The target is a phosphotransferase system protein from Eubacteriales, possibly one domain of a longer chain, and the binder is a 92-residue minibinder.

Target sequence: MKKEIIKVELKNGLEATPAAMLVQVASTYDSKIYLQSEDGTVKVNAKSIMGMMSMGLLAGENVVVTAEGNDENAAVEGIAQYLSGKDPVK

Starting binder, the first template: DLLRKEIANFLKRLFREMLKKYPKEKKEYEKYFEENFEKIVDFFYNGMADDIKAGKFSMEDNFYKLLEVFQGYFIYNFEVDMERKAKLKLHN

Modelled complex:
Amino acid sequence: MKKEIIKVELKNGLEATPAAMLVQVASTYDSKIYLQSEDGTVKVNAKSIMGMMSMGLLAGENVVVTAEGNDENAAVEGIAQYLSGKDPVK
Amino acid sequence: DLLRKEIANFLKRLFREMLKKYPKEKKEYEKYFEENFEKIVDFFYNGMADDIKAGKFSMEDNFYKLLEVFQGYFIYNFEVDMERKAKLKLHN
Repeated sequence: MKKEIIKVELKNGLEATPAAMLVQVASTYDSKIYLQSEDGTVKVNAKSIMGMMSMGLLAGENVVVTAEGNDENAAVEGIAQYLSGKDPVK
Repeated sequence: DLLRKEIANFLKRLFREMLKKYPKEKKEYEKYFEENFEKIVDFFYNGMADDIKAGKFSMEDNFYKLLEVFQGYFIYNFEVDMERKAKLKLHN
């Protein structure tokens, strides 16, 4: 299991577009991936559109990312890159 | 699969609504949507189907939220594909 705390550095937090992109990133990995609020009150499947739409992360908040599977390290790194405001494709 | 067809038809509705905001891009967006439709359906099916089947989520009740998600997903992936095929400065 790979676990990291990542600061959301996206300008407007995890609004609809970044939420959709994060689901897409998470879905490219075989690992089971969850995002959890820092206080532990909200935990969502990173591959669920409904879950990501409802999470409501704001810029500057921390999120706990966990991944478990054969590609867990790559999964956490890919999610961390996106949440850091880096867009490696653009 | 009846749900997959339902999602596919709903995505066509979302796409037509999105196109109203992008008249200049209509031809290129339509070509991309047509060429990548099954991939788009797969993404939304895999991301929503279980919650819909469980009665936890209704596409109609969330039409405008899903429109925003669809727009973000579609335009990002369109731009990635355009950059792969062409110069960085082509239509955004």

Every structure, contact and change in binding described here comes from computation; none of it has been measured.

## Trial 1: F43V

F43 sits on the binder's second helix, where its aromatic ring packs against V23, Q24 and I49 of the target. The substitution puts a much smaller valine there. Is the F43V variant likely to gain or lose affinity for the target?

Likely to lose affinity, and by a large margin in the prediction. With V43 the model no longer settles on a placement of the binder that can be trusted, so there are no new contacts to read. A plausible reason is size: valine is too small to fill the space that the phenylalanine ring covers. The template keeps F43.

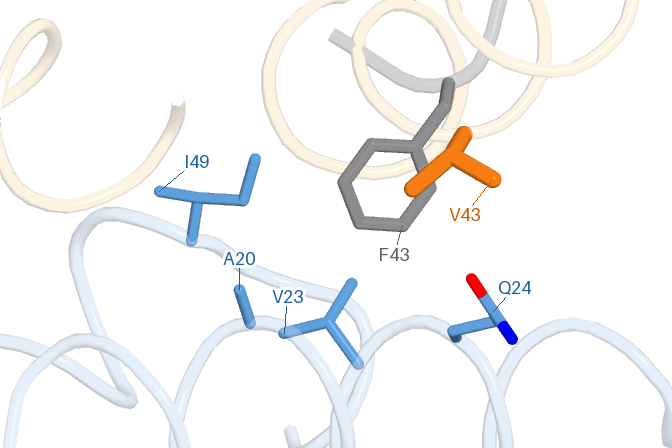
F43V in close-up, with the old side chain in gray, the new one in orange and target residues A20, V23, Q24 and I49 in blue. Dashes in these pictures mark polar contacts in a single prediction; the discussion ignores those that don't recur across predictions.

## Trial 2: Y73W

Y73 lies on the binder's third helix and packs against the target's M21. Tryptophan is also aromatic, but larger. Is complex formation with the target favoured or disfavoured by Y73W?

Neither; predicted formation is about the same. W73 reaches more of the target than Y73 does, packing on A20, M21 and Q24 and forming a hydrogen bond to Q24. Nearby, the binder's E68 now packs on A16. These extra contacts bring no predicted gain, and the contacts alone do not say why. The template keeps Y73.

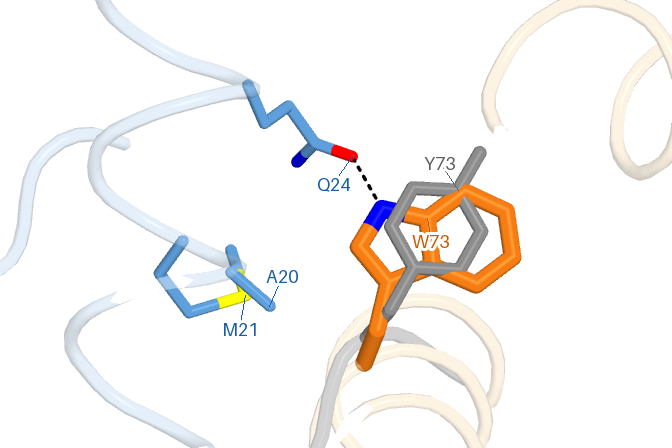
Y73W in close-up, with target residues A20, M21 and Q24.

## Trial 3: F57I

F57 is in the loop between the binder's second and third helices, packed against the target's M50. Isoleucine keeps the position greasy but gives up the ring. In what direction, if any, would F57I move binding to the target?

In no clear direction; the prediction stays put. I57 still packs on M50. The binder's K65 shifts its packing from M53 to M50, so one methionine contact is exchanged for another. The likely reading is that M50, a flexible hydrophobic side chain, accepts either a ring or a branched aliphatic group. The template keeps F57.

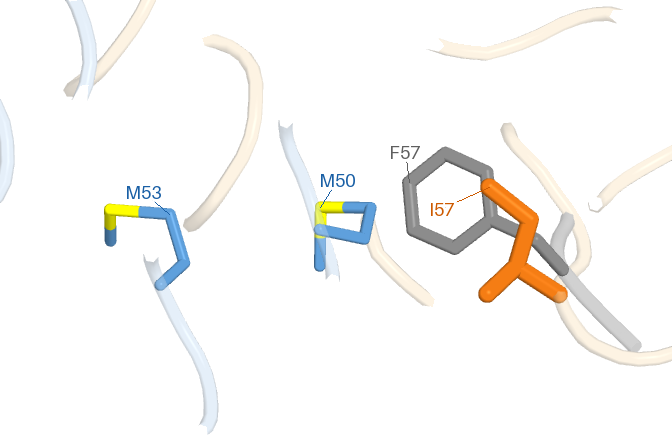
F57I in close-up, with target residues M50 and M53.

## Trial 4: E68K

E68, on the binder's third helix, makes only slight contact with A16 and T17 of the target. The substitution reverses its charge from negative to positive. Will E68K let the binder engage the target more strongly?

No, about as strongly, according to the prediction. K68 still grazes A16 and loses its light touch on T17. With so little contact before or after, the charge at this position probably has little to act on. The template keeps E68.

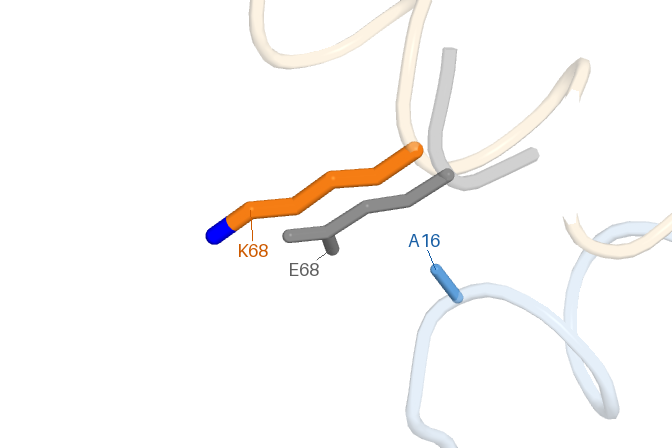
E68K in close-up, with target residue A16.

## Trial 5: F43Y/F57L/E79Y

Three binder positions change together. F43 packs on the target's V23, Q24 and I49, and F57 packs on M50, while E79, on the third helix, has no lasting contact with the target. Is the F43Y/F57L/E79Y variant likely to gain or lose affinity for the target?

Likely neither; predicted affinity probably holds. Y43 keeps all three of the old packing contacts, and its side chain adds a hydrogen bond to the backbone of the target's A20. L57 still packs on M50, Y79 remains clear of the target, and K65 loses its packing on M53. Tyrosine retains the aromatic ring that valine lacks, which may be why position 43 tolerates it, though the three effects cannot be separated here. The template stays as it was.

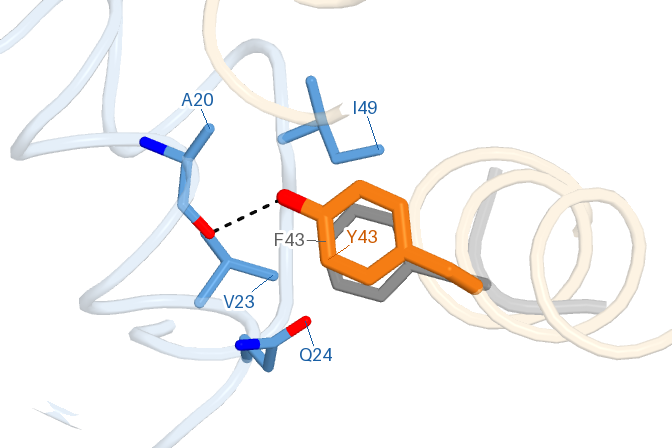
F43Y in close-up, with target residues A20, V23, Q24 and I49.

## Trial 6: K56E

K56 is a loop residue next to F57, and it only brushes the target's M50. Glutamate swaps its positive charge for a negative one. Is complex formation with the target favoured or disfavoured by K56E?

Neither; predicted formation is essentially unaffected. E56 brushes M50 just as lightly as the lysine does. M50 carries no charge, so a change of sign opposite it probably matters little. The template keeps K56.

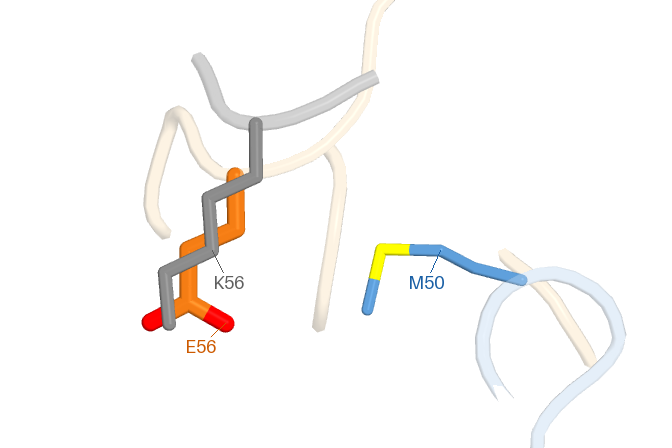
K56E in close-up, with target residue M50.

## Trial 7: V69F

V69 is on the binder's third helix, and its small side chain packs only against the target's M53. Phenylalanine is considerably larger and aromatic. In what direction, if any, would V69F move binding to the target?

Upward, as a plain predicted improvement. F69 packs on A19, A20, V23, I49 and M53, a whole hydrophobic patch where valine meets a single residue. Around it, the binder's K56 comes to pack on M50 and L66 on M53, while F43 gives up its contact with I49. The gain probably comes from the larger side chain covering more of the target's greasy surface. V69F is carried forward, and the template now has F69.

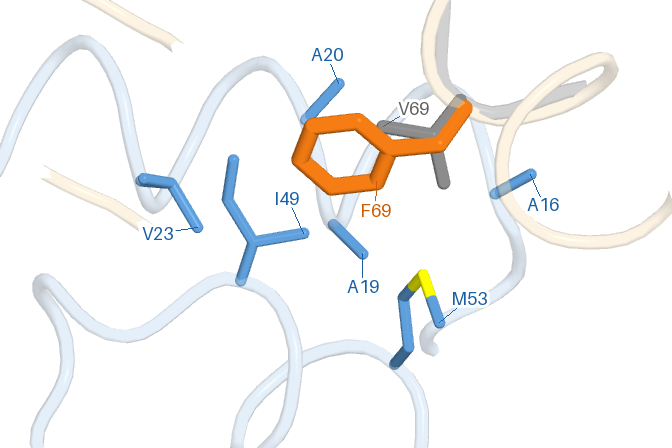
V69F in close-up, with target residues A16, A19, A20, V23, I49 and M53.

## Trial 8: Y73V

In the new template, Y73 packs on the target's Q24. This substitution replaces its ring with the short side chain of valine. Will Y73V let the binder engage the target more strongly?

No, less strongly, with a plain predicted loss. V73 comes near A20, M21 and Q24 but makes only faint contact with each. Size is the likely reason: tryptophan holds its ground at this position in the earlier trial, whereas valine is too short to pack well. The template keeps Y73.

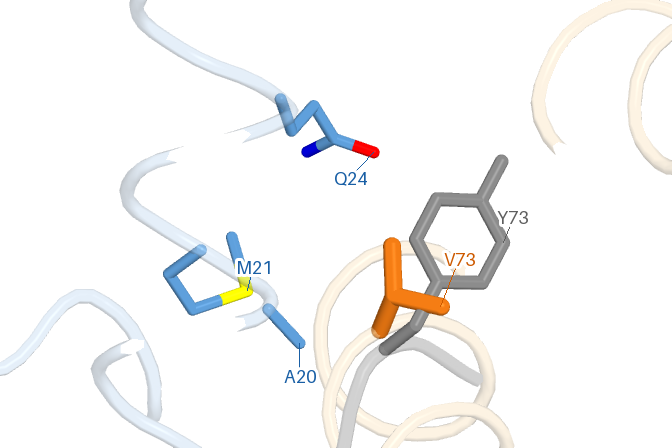
Y73V in close-up, with target residues A20, M21 and Q24.

## Trial 9: K56I

With F69 in place, the loop residue K56 packs properly on the target's M50. Isoleucine removes the charge and offers a purely hydrophobic side chain. Is the K56I variant likely to gain or lose affinity for the target?

Likely neither; predicted affinity probably holds. I56 packs on M50 as the lysine does. The aliphatic part of a lysine can cover a methionine too, which may be why the greasier residue adds nothing. The template keeps K56.

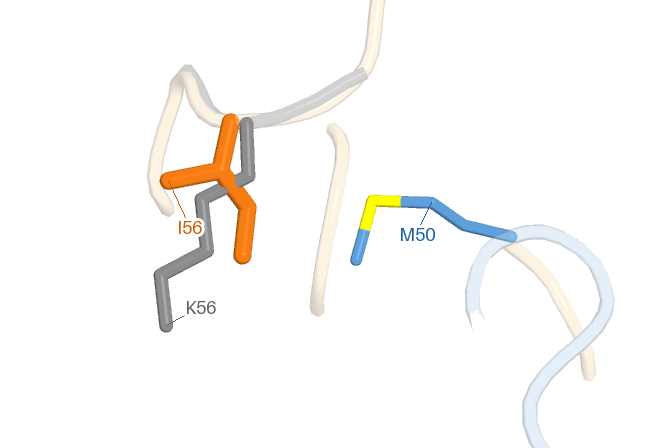
K56I in close-up, with target residue M50.

## Trial 10: L66M/F69K/Y76L

All three positions are on the binder's third helix. L66 packs on the target's M53, F69 covers A19, A20, V23, I49 and M53, and Y76 packs on M21. Is complex formation with the target favoured or disfavoured by L66M/F69K/Y76L?

Disfavoured, and strongly so in the prediction. The model finds no placement of this variant that it can stand behind, so the new side chains have no contacts to report. Putting a charged lysine where F69 meets a hydrophobic patch is a likely contributor, but the trial does not isolate it from the other two changes. The template stays as it was.

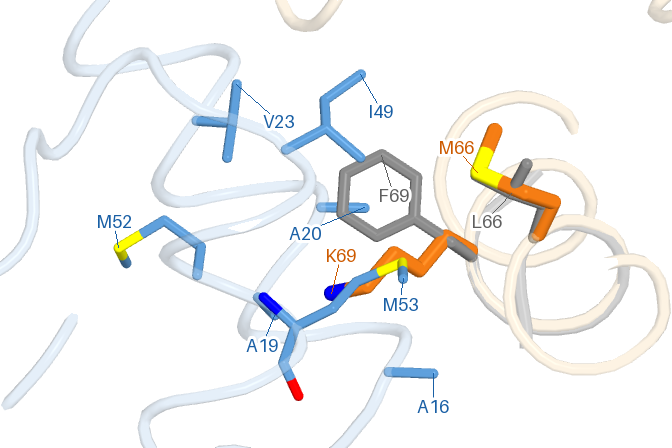
F69K and L66M laid onto the earlier design's pose, with target residues A16, A19, A20, V23, I49, M52 and M53.

## Trial 11: Y76K

Y76 of the binder packs on the target's M21. Here it alone changes, to a long, positively charged lysine. In what direction, if any, would Y76K move binding to the target?

Upward, a plain predicted improvement. K76 keeps the packing on M21 and adds a salt bridge with the target's D87. The attraction between opposite charges is the likely source of the gain, since the older contact is not given up to obtain it. Y76K is carried forward, so the template now has both F69 and K76.

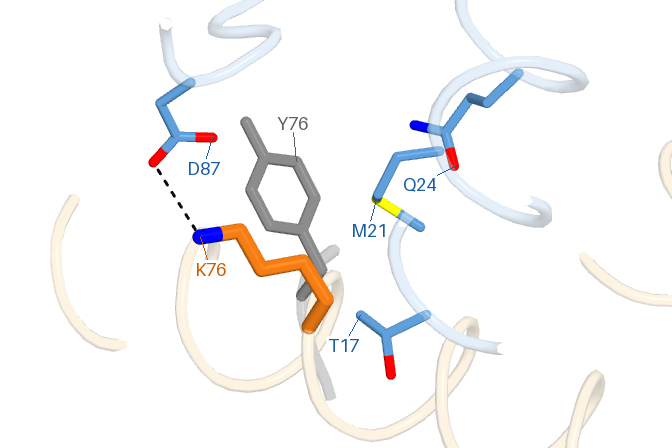
Y76K in close-up, with target residues T17, M21, Q24 and D87.

## Trial 12: N46D/F69M/K76E

N46, on the binder's second helix, lightly touches the target's K47. F69 packs on A19, A20, V23, I49 and M53, and K76 pairs packing on M21 with its salt bridge to D87. Will N46D/F69M/K76E let the binder engage the target more strongly?

No, less strongly, a plain loss in the prediction. D46 touches K47 no more firmly than before. M69 gains A16 but loses V23, and E76 still packs on M21 without the salt bridge. N62 of the binder newly packs on M53. Placing a negative glutamate near the negative D87 probably hurts, though the share owed to each substitution is unknown. The template stays as it was.

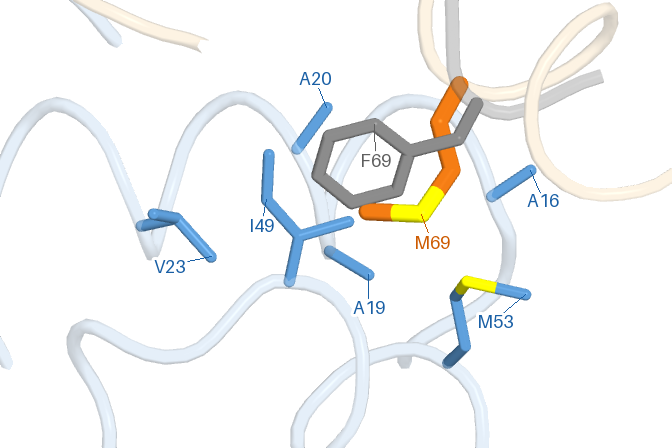
F69M in close-up, with target residues A16, A19, A20, V23, I49 and M53.

## Trial 13: E83K

E83 is further along the binder's third helix and has no lasting contact with the target. The substitution reverses its charge. Is the E83K variant likely to gain or lose affinity for the target?

Likely neither; predicted affinity probably holds. K83 makes no lasting contact either. The position is probably too far from the target for its charge to count for much. The template keeps E83.

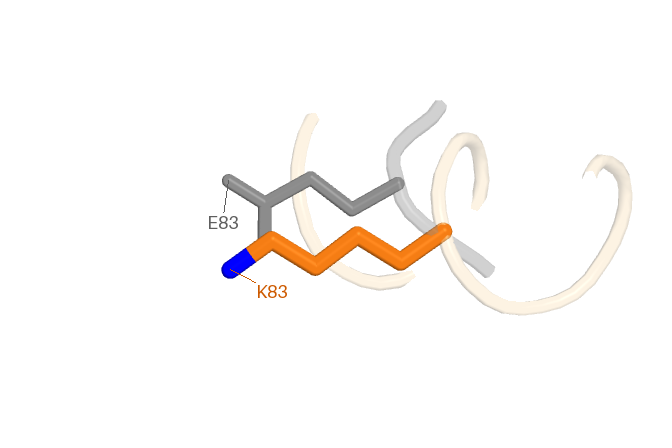
E83K in close-up, with no target residue close enough to be drawn.

## Trial 14: N9R/V80A/D81F

N9 is on the binder's first helix, and V80 and D81 are on its third. In the template, none of them holds a steady contact with the target. Is complex formation with the target favoured or disfavoured by N9R/V80A/D81F?

Favoured, with a plain predicted gain. Yet R9 and F81 still make no steady contact, and A80 only grazes the target's V89. The one clear addition is elsewhere: the binder's K76 now packs on T17 as well. These contacts hardly account for the improvement, and nothing here shows which substitution matters. All three are carried forward, joining F69 and K76 in the template.

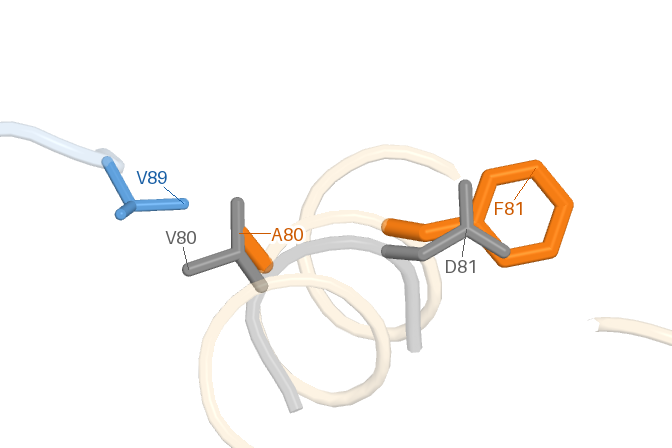
V80A and D81F in close-up, with target residue V89.

## Trial 15: K53E/E83K/A86S

K53 is on the binder's second helix, while E83 and A86 are on the third. None has a steady contact with the target. In what direction, if any, would K53E/E83K/A86S move binding to the target?

In no clear direction; the prediction stays put. E53, K83 and S86 are all as detached from the target as the residues they replace. That absence of contact is the likely reason so little changes, and E83K on its own also leaves the prediction level in the earlier trial. The template stays as it was.

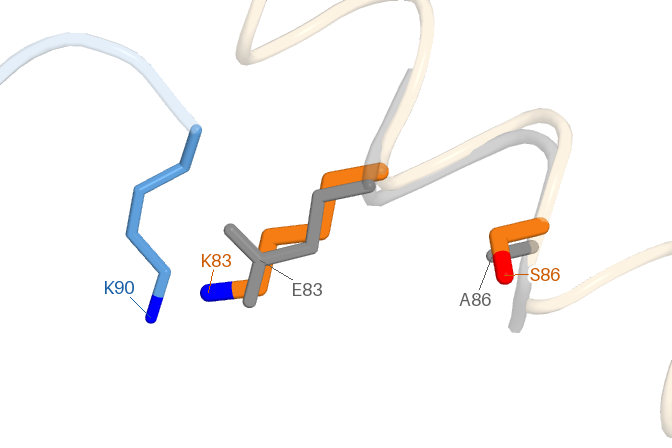
E83K and A86S in close-up, with target residue K90.

## Trial 16: M48L/E68D/N77H

M48, on the binder's second helix, packs on the target's I49. On the third helix, E68 grazes A16 and N77 forms a hydrogen bond to Q24. Will M48L/E68D/N77H let the binder engage the target more strongly?

No, far less strongly, according to the prediction. The direct contacts nevertheless look much the same: L48 packs on I49, D68 grazes A16 and H77 keeps a hydrogen bond to Q24. F43 regains its packing on I49, while K76 loses T17. That modest exchange does not explain so large a drop, and the three substitutions cannot be told apart. The template stays as it was.

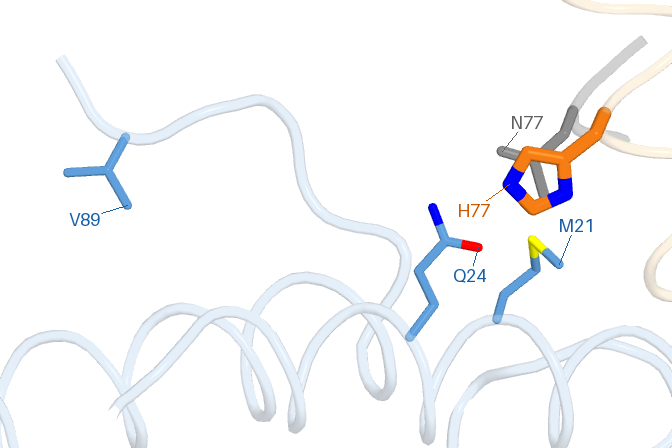
N77H in close-up, with target residues M21, Q24 and V89.

## Trial 17: K87L

K87 is near the end of the binder's third helix, with no steady contact with the target. Leucine replaces its charge with a hydrophobic side chain. Is the K87L variant likely to gain or lose affinity for the target?

Likely neither; predicted affinity probably holds. L87 does not reach the target either, so its greasy side chain probably has nothing there to pack against. The template keeps K87.

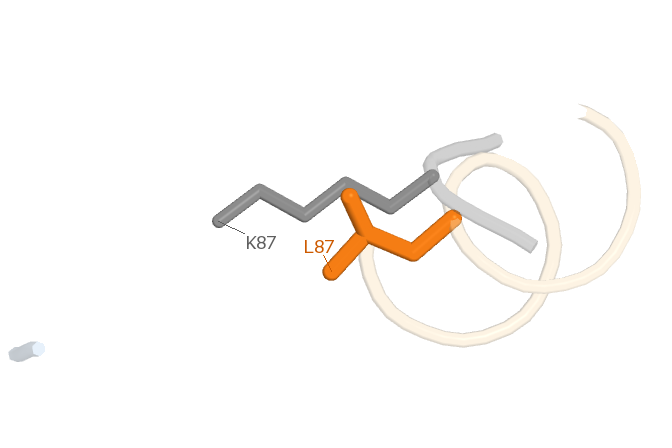
K87L in close-up, with no target residue close enough to be drawn.

## What this target wants from a binder

The best design overall is the template that emerges from trial 14, carrying N9R, V69F, Y76K, V80A and D81F. It is predicted to bind far better than the starting binder.

Final binder: DLLRKEIARFLKRLFREMLKKYPKEKKEYEKYFEENFEKIVDFFYNGMADDIKAGKFSMEDNFYKLLEFFQGYFIKNFEAFMERKAKLKLHN

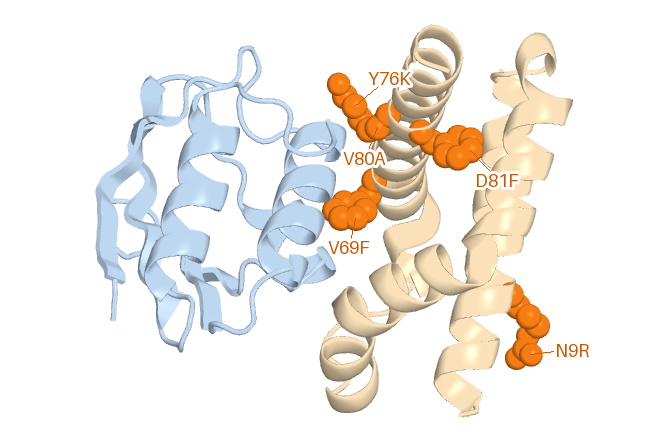
The whole final complex, with the target in pale blue, the binder in pale orange and the side chains that differ from the start as orange spheres.

What does the target ask for at the centre of the interface? The predictions favor large hydrophobic side chains facing its patch of A19, A20, V23, I49 and M53. Position 69 of the binder carries much of this, and phenylalanine is clearly preferred to valine there. Methionine and lysine at 69 appear only in losing combinations, so their own cost is uncertain. Position 43 also needs bulk: valine is predicted to be very damaging, while tyrosine is tolerated in company with other changes.

What belongs beside M21 and Q24? An aromatic residue at position 73: tyrosine and tryptophan are predicted to do equally well, and valine falls short. At position 76, the predictions favor a lysine, which can pack on M21 and pair with D87. Glutamate there loses the salt bridge, and leucine also fares badly, but both are tried only alongside other substitutions.

Where is there freedom? The loop facing M50 is forgiving. Position 56 accepts lysine, glutamate or isoleucine, and position 57 accepts phenylalanine or isoleucine, with leucine tolerated in a combination. Position 68 takes a lysine without predicted harm. Positions 83 and 87, away from the target, barely respond to the changes tried.

What calls for caution? M48, E68 and N77 are best left together as they are, because changing all three is predicted to be very costly for reasons the contacts do not reveal. The gain from N9R, V80A and D81F is likewise best treated as belonging to the set. Finally, G47, whose backbone hydrogen-bonds with the backbone of I49, and D51, which hydrogen-bonds to S48, persist in the final model but are never varied, so their importance remains untested.